# Nanobody mutations at an acylphosphatase interface

The target is an acylphosphatase from Lactobacillaceae.

Target sequence: MITNEIIVHGLVQGVGFRFMTKLVADQLHVFGTVENLANGDVRIVAQADSETMTHFLTKIKASPSPSGHVETMQVRELTDVQPLHSFRVTG

Starting nanobody, numbered sequentially along the chain: QVKLEESGGGLVQAGRSLRLSCAASEHTLSRYAMGWFRQAPGKERESVAVIEPGGGSTSYADSVKGRFTISRDNAKKTLYLQMNSLKPEDTAVYYCAANNYKTNGPVSWGQGTQVTVSS

Predicted structure:
């Protein structure tokens, strides 16, 4: 079980990116959150096993929203994170 | 859980228009992120158009921009997809989907409506 923070830069706000991220997360059984940041980026916290995380990151990098475009994606592993049980849109 | 039912699909000649409807069991659709999705045979389901909660910024797949319009009528509890200038590649089963961000339950899906565009 891995927990990552993913900062997504690009055309990612106002394009349905958060909704589509939740759809992908629910389909893959990824837990976590997604929110818009004030600087125009999207922040995702994702918790899943290693294989599932790889699939999730691949889907996010390709942009789950067809109107969106991911320019960069910075991934950082988080430690000491409690197990999560859902995927939520928080902001 | 909101219940969703699509209608308005059918067989139509290329260049013509169709309007899809998605009837919802809830009367406050502005609380939901909603969208239209489609699945052609042998392909994965893809996003066509999404409308955000509230005042509802919209987004569209590149393949449908300028031709399709998503809209929502809270009084009628209905989400619409106006499809103009239809092409054979628009042939698919069309689904509506909804999610209430405040409750964060599973995304709700309709059963789908077939759209077939003949050349």
């Amino acid at each position: 079980m891995i927990t990552n923070e993913i900062i997504v830069h690009g055309l990612v706000q106002g394009v349905g990116f958060r909704f589509m991220t939740k759809l992908v997360a629910d389909q893959l059984h990824v837990f976590g959150t997604v929110e818009n940041l004030a600087n125009g980026d999207v922040r995702i916290v994702a918790q899943a096993d290693s294989e599932t995380m790889t699939h999730f990151l691949t889907k996010i990098k390709a942009s789950p929203s067809p109107s969106g475009h991911v320019e960069t994606m910075q991934v950082r592993e988080l430690t000491d994170v409690q197990p999560l049980h859902s995927f939520r849109v928080t902001g | 859980q909101v219940k969703l039912e699509e209608s308005g699909g059918g067989l139509v000649q290329a260049g013509r228009s169709l309007r899809l409807s998605c009837a919802a069991s809830e009367h406050t659709l502005s609380r939901y992120a909603m969208g239209w999705f489609r699945q052609a045979p042998g392909k994965e389901r893809e996003s066509v158009a999404v409308i955000e909660p509230g005042g509802g910024s919209t987004s569209y797949a590149d393949s449908v921009k300028g031709r399709f319009t998503i809209s929502r009528d809270n009084a009628k509890k209905t989400l619409y997809l106006q499809m103009n200038s239809l092409k054979p590649e628009d042939t698919a089963v069309y689904y509506c989907a909804a999610n209430n961000y405040k409750t964060n339950g599973p995304v709700s899906w309709g059963q789908g409506t077939q759209v077939t565009v003949s050349s």

All structures and binding effects described here come from computation, not from experiment.

## Step 1: Tyr101→Arg

Tyr101→Arg, in the nanobody's CDR3, gives a predicted loss against the starting design. Tyrosine rests against Val89, on a strand of the target. Arginine keeps that contact, and the binder's Asn104 gains one with the same valine, but the new positive charge lies close to the target's Arg18. Repulsion may contribute, as may the loss of the aromatic ring. The starting design remains the incumbent, the best design so far.

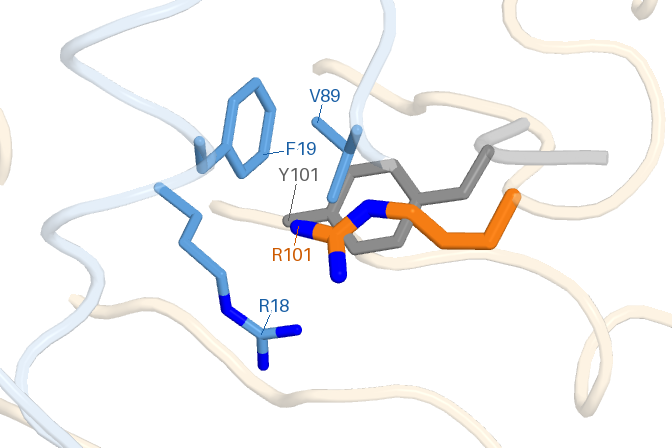
Tyr101→Arg near the target's Arg18, Phe19 and Val89, with the old side chain in gray, the new one in orange and target residues in blue. In every panel, a dashed line is a polar contact in that particular model; the text follows the consensus of the predictions, so the two can differ.

## Step 2: Val107→Leu

Val107→Leu, also in CDR3, is predicted to be harmful. Valine lies against Phe19 and Leu23 on a target helix, a good match for a small hydrophobic side chain. With leucine the complex cannot be modelled reliably, so its contacts are unknown. The longer side chain may not fit where valine does, and valine stays.

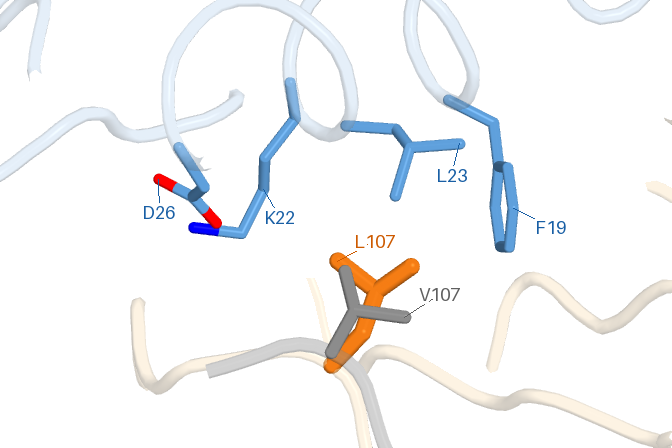
Val107→Leu with the target's Phe19, Lys22, Leu23 and Asp26.

## Step 3: Asn99→Gly

The CDR3 mutation Asn99→Gly produces a predicted loss. Asparagine sits against the target's Phe19 and Lys22, whereas glycine only grazes Phe19 and no longer reaches Lys22. Removing the side chain probably leaves this part of the helix uncovered and may also loosen the binder's loop. The incumbent is unchanged.

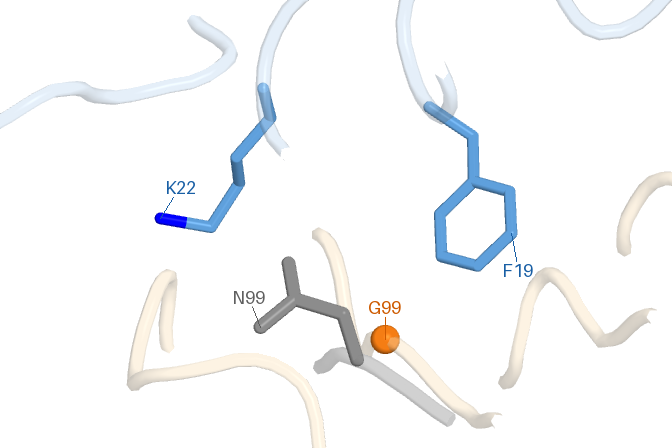
Asn99→Gly beside the target's Phe19 and Lys22.

## Step 4: Gly35→Gln

Gly35→Gln, in CDR1, leads to a large predicted loss. Glycine makes only marginal contact with the target's Phe19, and the glutamine variant has no dependable placement on the target. A light contact need not mean that there is space to fill: the absence of a side chain may be what lets the phenyl ring approach. Glycine is retained.

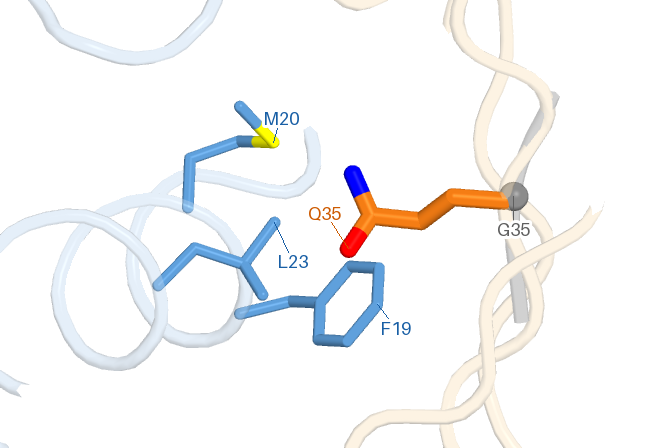
Gly35→Gln, with the variant laid onto the earlier design's pose, near the target's Phe19, Met20 and Leu23.

## Step 5: Ser57→Val

In CDR2, Ser57→Val is predicted to be harmful. Serine just brushes Gly14 in a target loop, and valine makes fuller contact with it. The closer contact does not explain the loss, although a branched, nonpolar group may be a poor partner for a glycine, which offers mostly polar backbone. Serine stays.

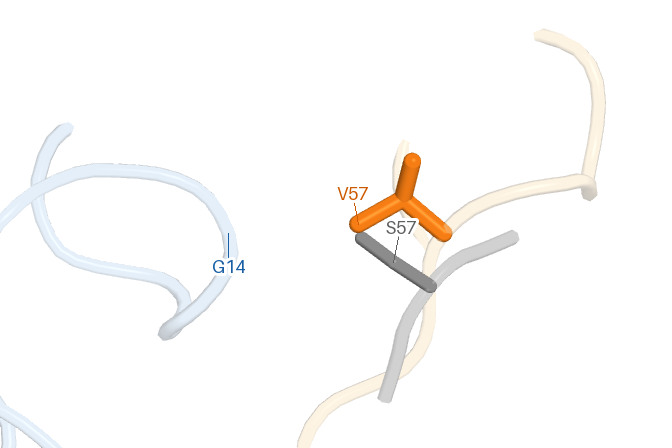
Ser57→Val next to the target's Gly14.

## Step 6: Ala33→Thr

A large predicted loss follows Ala33→Thr in CDR1. The alanine methyl group lies against the target's Phe19, while the threonine variant yields no trustworthy model of the complex. Threonine adds only a hydroxyl and a methyl group, which suggests that the fit here leaves little room for branching or polarity. The mutation is discarded.

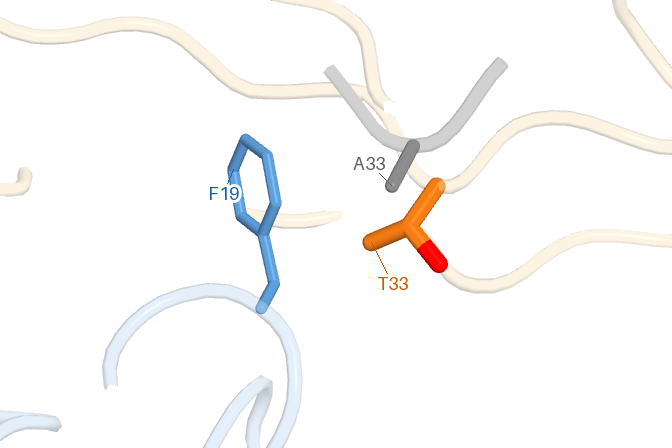
Ala33→Thr beside the target's Phe19.

## Step 7: Asn104→Thr and Gly105→Leu

Together, the CDR3 mutations Asn104→Thr and Gly105→Leu are predicted to be harmless, though they bring no clear gain. Asn104 touches the target's Arg88 and forms a hydrogen bond to the backbone of Val89. Threonine gives up that bond and contacts the target's Ser86 and Arg88.

At binder position 105, leucine keeps the hydrogen bond that glycine makes to the target's Lys22, which is reasonable for a bond made through the binder's backbone. Both positions may be tolerant, or the two effects may cancel. Neither mutation is carried forward.

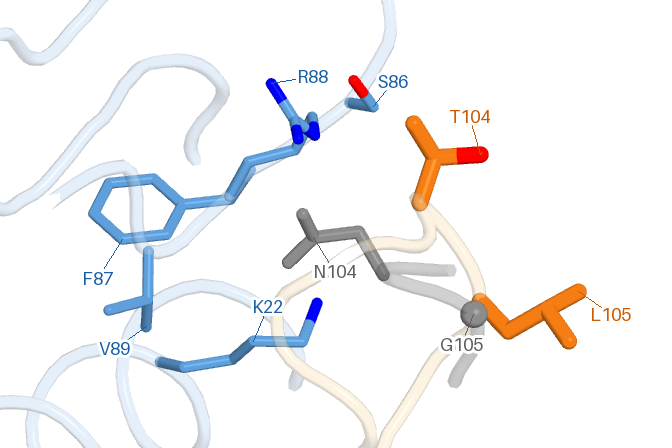
Asn104→Thr and Gly105→Leu with the target's Lys22, Ser86, Phe87, Arg88 and Val89.

## Step 8: Thr58→Asn

Thr58→Asn, in CDR2, is predicted to be neutral. Threonine has only a glancing contact with the target's Gly14, and asparagine has no consistent contact at all. Exchanging small polar residues at the rim of the interface appears to matter little. The incumbent keeps threonine.

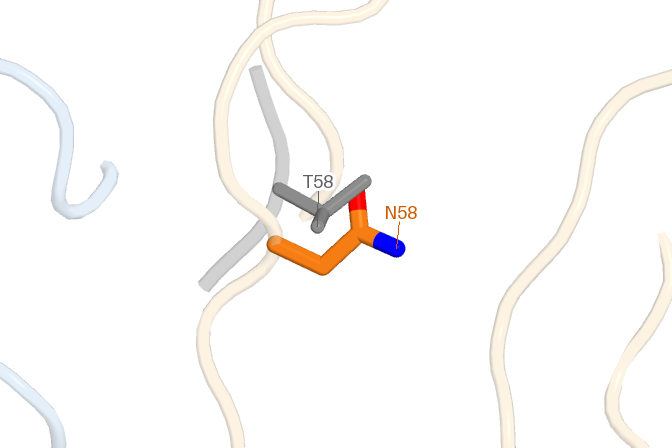
Thr58→Asn, with no target residue close enough to be drawn.

## Step 9: Ala97→Tyr

Ala97→Tyr, at the base of CDR3, is predicted to be very harmful. Alanine only skims the target's Phe19, and with tyrosine the binding arrangement becomes uncertain. Aromatic rings often pair well, but this one probably has no room. As at binder positions 33 and 35, enlarging a small residue near Phe19 is poorly tolerated, and alanine stays.

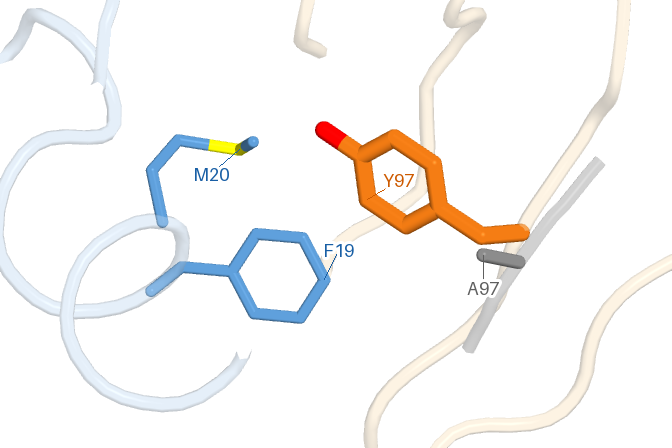
Ala97→Tyr near the target's Phe19 and Met20.

## Step 10: Asn99→His

Asn99→His, in CDR3, gives a predicted gain. Histidine contacts the same target residues as asparagine, Phe19 and Lys22. Its flat ring may cover the phenyl group and the hydrocarbon part of the lysine more fully, while staying polar enough for a site beside a charge. That reading also fits the loss with glycine in step 3. The His99 variant becomes the incumbent.

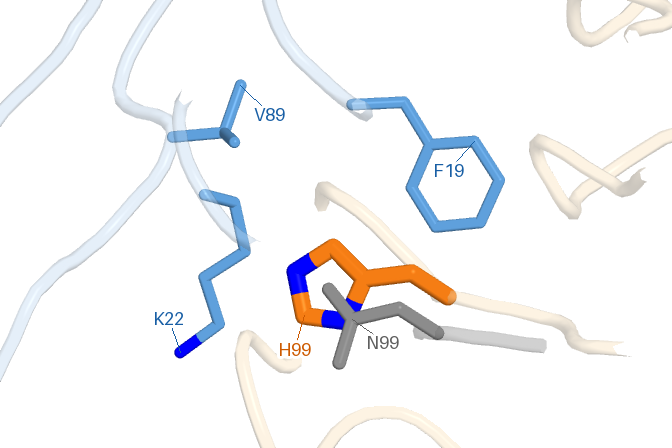
Asn99→His with the target's Phe19, Lys22 and Val89.

## Step 11: Tyr101→Phe and Asn104→Gly

Combining Tyr101→Phe and Asn104→Gly in CDR3 yields a predicted gain over the His99 incumbent. In that incumbent, Tyr101 reaches the target's Arg18 and Phe19 as well as Val89, and forms a hydrogen bond to the Phe19 backbone. Phenylalanine lacks the hydroxyl and loses the bond, but still lies against the same residues. Gly104 gives up the asparagine's contact with the target's Arg88 and its hydrogen bond to Val89. Elsewhere, the binder's Ser47 loses touch with the target's Pro66.

The contacts alone do not explain the gain, since the changes are all subtractions. A nonpolar ring may suit the site better, or glycine may let the loop settle more comfortably. Neither mutation can be credited separately, and both enter the incumbent.

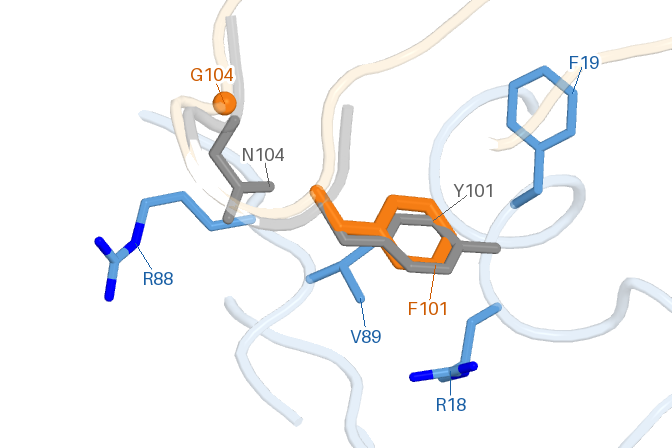
Tyr101→Phe and Asn104→Gly with the target's Arg18, Phe19, Arg88 and Val89.

## Step 12: Gly35→Asn

The CDR1 mutation Gly35→Asn causes a large predicted loss. Glycine is at the edge of contact with the target's Phe19, and the asparagine variant cannot be placed on the target with confidence. Asparagine is shorter than the glutamine of step 4, yet it too fares badly. Both results suggest that this site has no room for a polar amide, and glycine is kept.

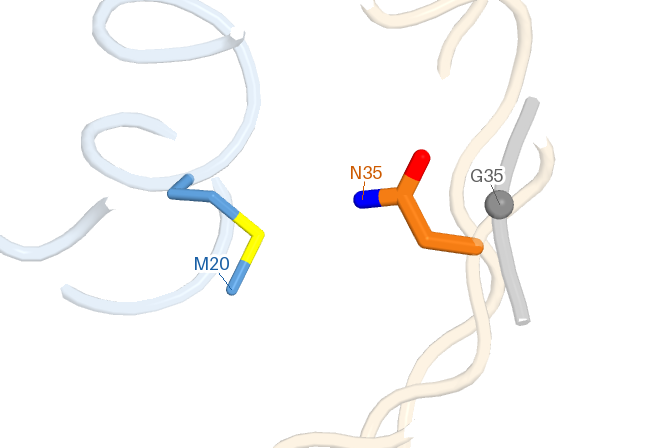
Gly35→Asn near the target's Met20.

## Step 13: Ser59→Leu and Phe101→Tyr

Ser59→Leu in CDR2, paired with Phe101→Tyr in CDR3, is predicted to be very harmful. Ser59 touches the target's Val15 and forms a hydrogen bond to its backbone. Leucine lies against the target's Gly14 and Val15 but cannot make that bond. Tyr101 keeps only the Val89 contact, losing Arg18 and Phe19, and the binder's Ala61 comes away from the target's Pro66.

The loss could arise at either site. Tyrosine did reach Arg18 and Phe19 in the previous incumbent, so its placement seems to depend on the rest of the design. Neither mutation is adopted.

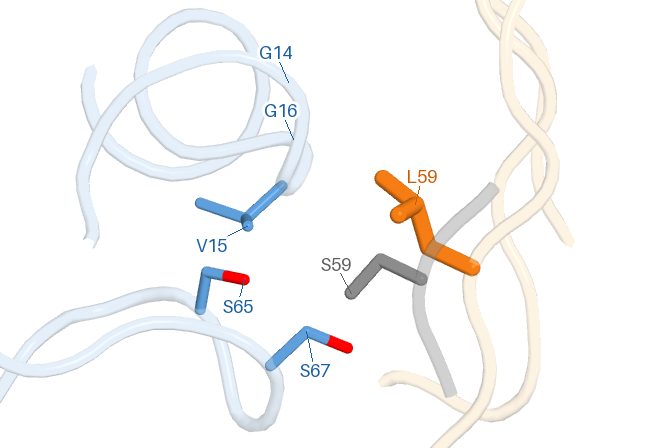
Ser59→Leu with the target's Gly14, Val15, Gly16, Ser65 and Ser67.

## Step 14: Phe101→Ile

Phe101→Ile results in a large predicted loss. The CDR3 phenylalanine spans the target's Arg18, Phe19 and Val89, whereas isoleucine contacts only Val89. Hydrophobicity alone is apparently insufficient, and a shorter, branched side chain probably cannot bridge the target's strand and helix. Phenylalanine stays.

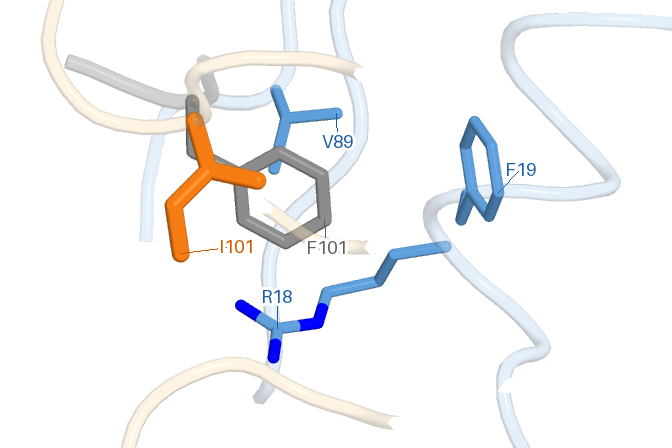
Phe101→Ile with the target's Arg18, Phe19 and Val89.

## Step 15: Phe101→Leu

Phe101→Leu is predicted to be strongly harmful. Like isoleucine, leucine holds on to the target's Val89 and loses Arg18 and Phe19. The binder's Ser57 gains a hydrogen bond to the backbone of the target's Gly14, but this does not compensate. Moving the branch point is no remedy, which suggests that the reach and flat face of the ring matter. The incumbent stands.

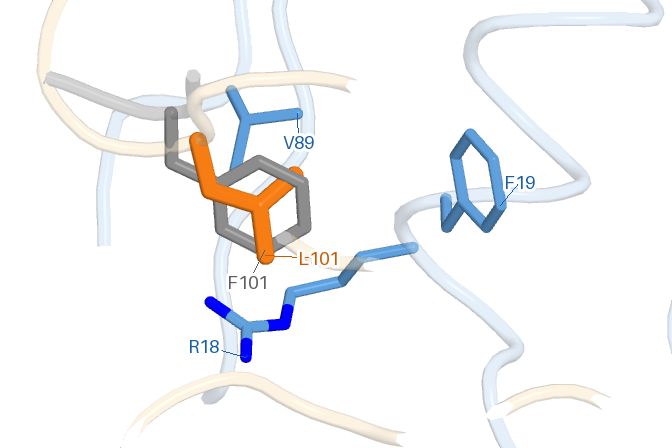
Phe101→Leu with the target's Arg18, Phe19 and Val89.

## Step 16: Arg31→Leu

Arg31→Leu, in CDR1, is predicted to be helpful. Neither side chain makes a lasting contact with the target, so the contacts offer no explanation. Removing a positive charge might ease the approach to a surface bearing Arg18 and Lys22, or the change might influence the shape of CDR1, but both ideas are conjecture. Leu31 joins the incumbent.

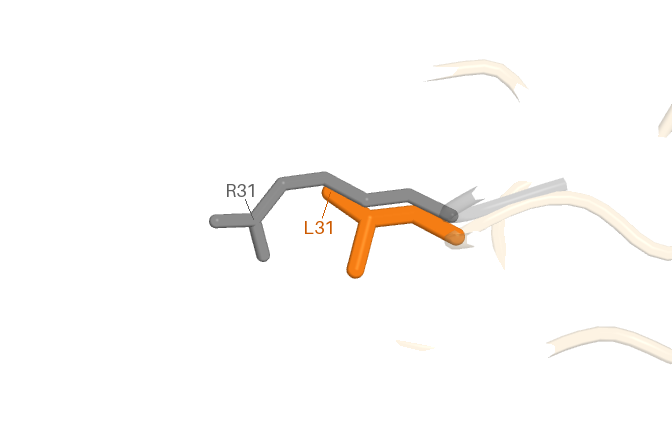
Arg31→Leu, with no target residue near enough to be shown.

## Step 17: Phe101→Glu

For Phe101→Glu in CDR3, the result is a large predicted loss. Glutamate forms a salt bridge with the target's Arg18 and still touches Val89, but the ring's close packing with Arg18 and Phe19 is gone. Arginine was also unfavorable here in step 1, so neither charge appears to replace an aromatic ring. The cost of removing water from a carboxylate may further offset the salt bridge. Phenylalanine is retained.

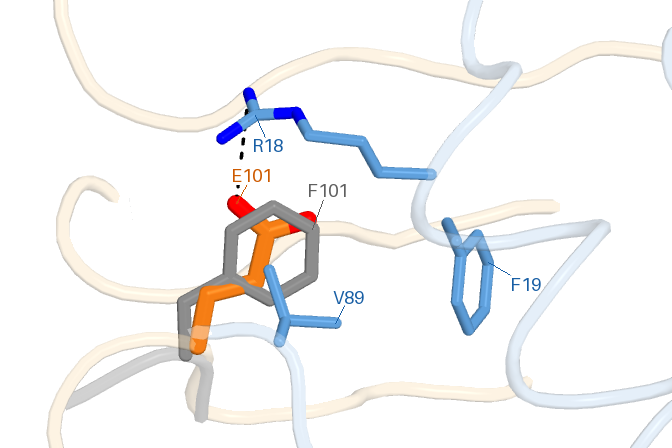
Phe101→Glu with the target's Arg18, Phe19 and Val89.

## Step 18: Thr103→Trp

Thr103→Trp, in CDR3, brings a predicted loss. Neither threonine nor tryptophan engages the target consistently, and the contacts leave the result unexplained. The bulky indole may disturb the loop that carries the binder's His99 and Phe101. Threonine stays.

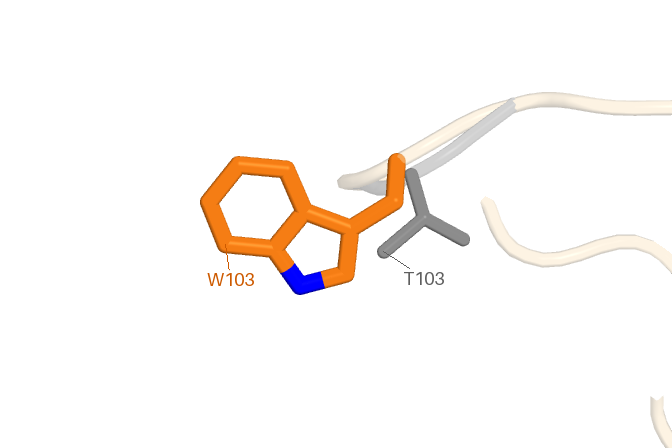
Thr103→Trp, with no target residue lying close enough to be drawn.

## Step 19: Phe101→Trp

Phe101→Trp is predicted to be very harmful. Tryptophan keeps the contacts with the target's Arg18 and Val89 but loses Phe19. Aromatic character is therefore not sufficient either, and the larger ring system may be unable to sit as the phenyl ring does. Every replacement tried for Phe101 loses the Phe19 contact, which points to its importance. The incumbent is unchanged.

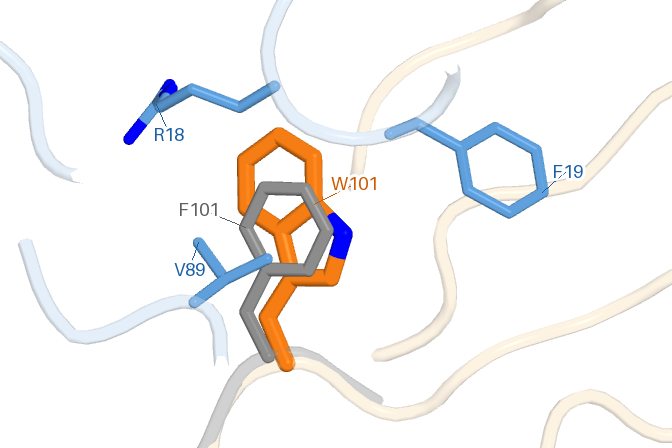
Phe101→Trp with the target's Arg18, Phe19 and Val89.

## The resulting design

The best design overall is the incumbent from step 16, which carries Arg31→Leu, Asn99→His, Tyr101→Phe and Asn104→Gly. It shows a large predicted gain over the start, and its interface is modelled with moderate confidence.

Final sequence: QVKLEESGGGLVQAGRSLRLSCAASEHTLSLYAMGWFRQAPGKERESVAVIEPGGGSTSYADSVKGRFTISRDNAKKTLYLQMNSLKPEDTAVYYCAAHNFKTGGPVSWGQGTQVTVSS

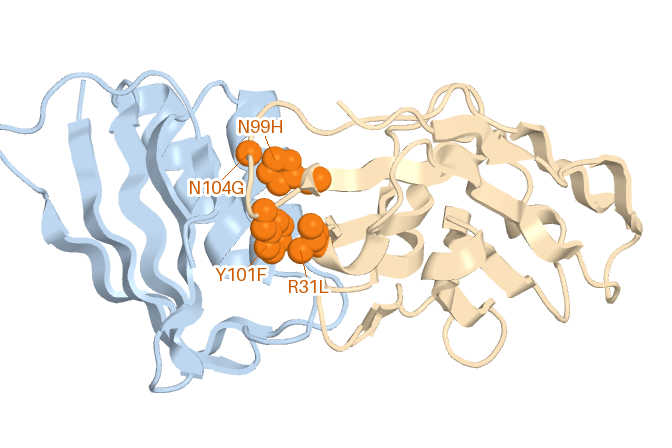
The whole final complex, with the target in pale blue, the binder in pale orange and the side chains that differ from the start as orange spheres.

## What this target wants from a binder

The predictions favor a close fit around the target's Phe19 and its helix neighbors Met20, Lys22 and Leu23. The binder's Ala33, Phe37, Val50 and Val107 provide a nonpolar surface for Phe19, and Phe37 and Val107 extend it to Leu23. Histidine is the best residue tried at binder position 99, against Phe19 and Lys22. Position 101 favors a phenyl ring spanning the target's Arg18, Phe19 and Val89, although its advantage over tyrosine is never tested alone.

Polar contacts border this core. The binder's Glu52 pairs with the target's Arg18, Ser59 bonds to the backbone of Val15, and the backbones of the binder's Tyr60 and Gly105 bond to the target's Ser67 and Lys22, respectively. These persist from the start, but their individual worth is not isolated. Binder positions 58, 104 and 105 appear more tolerant, and Leu31 is favored without any steady contact.

The predictions argue against enlarging the binder's Ala33, Gly35, Ala97 or Val107, removing the side chain at position 99, or placing aliphatic, charged or oversized residues at position 101. Valine at 57 and tryptophan at 103 are also disfavored. A new salt bridge or hydrogen bond is not expected to make up for a poorer fit around the target's Phe19.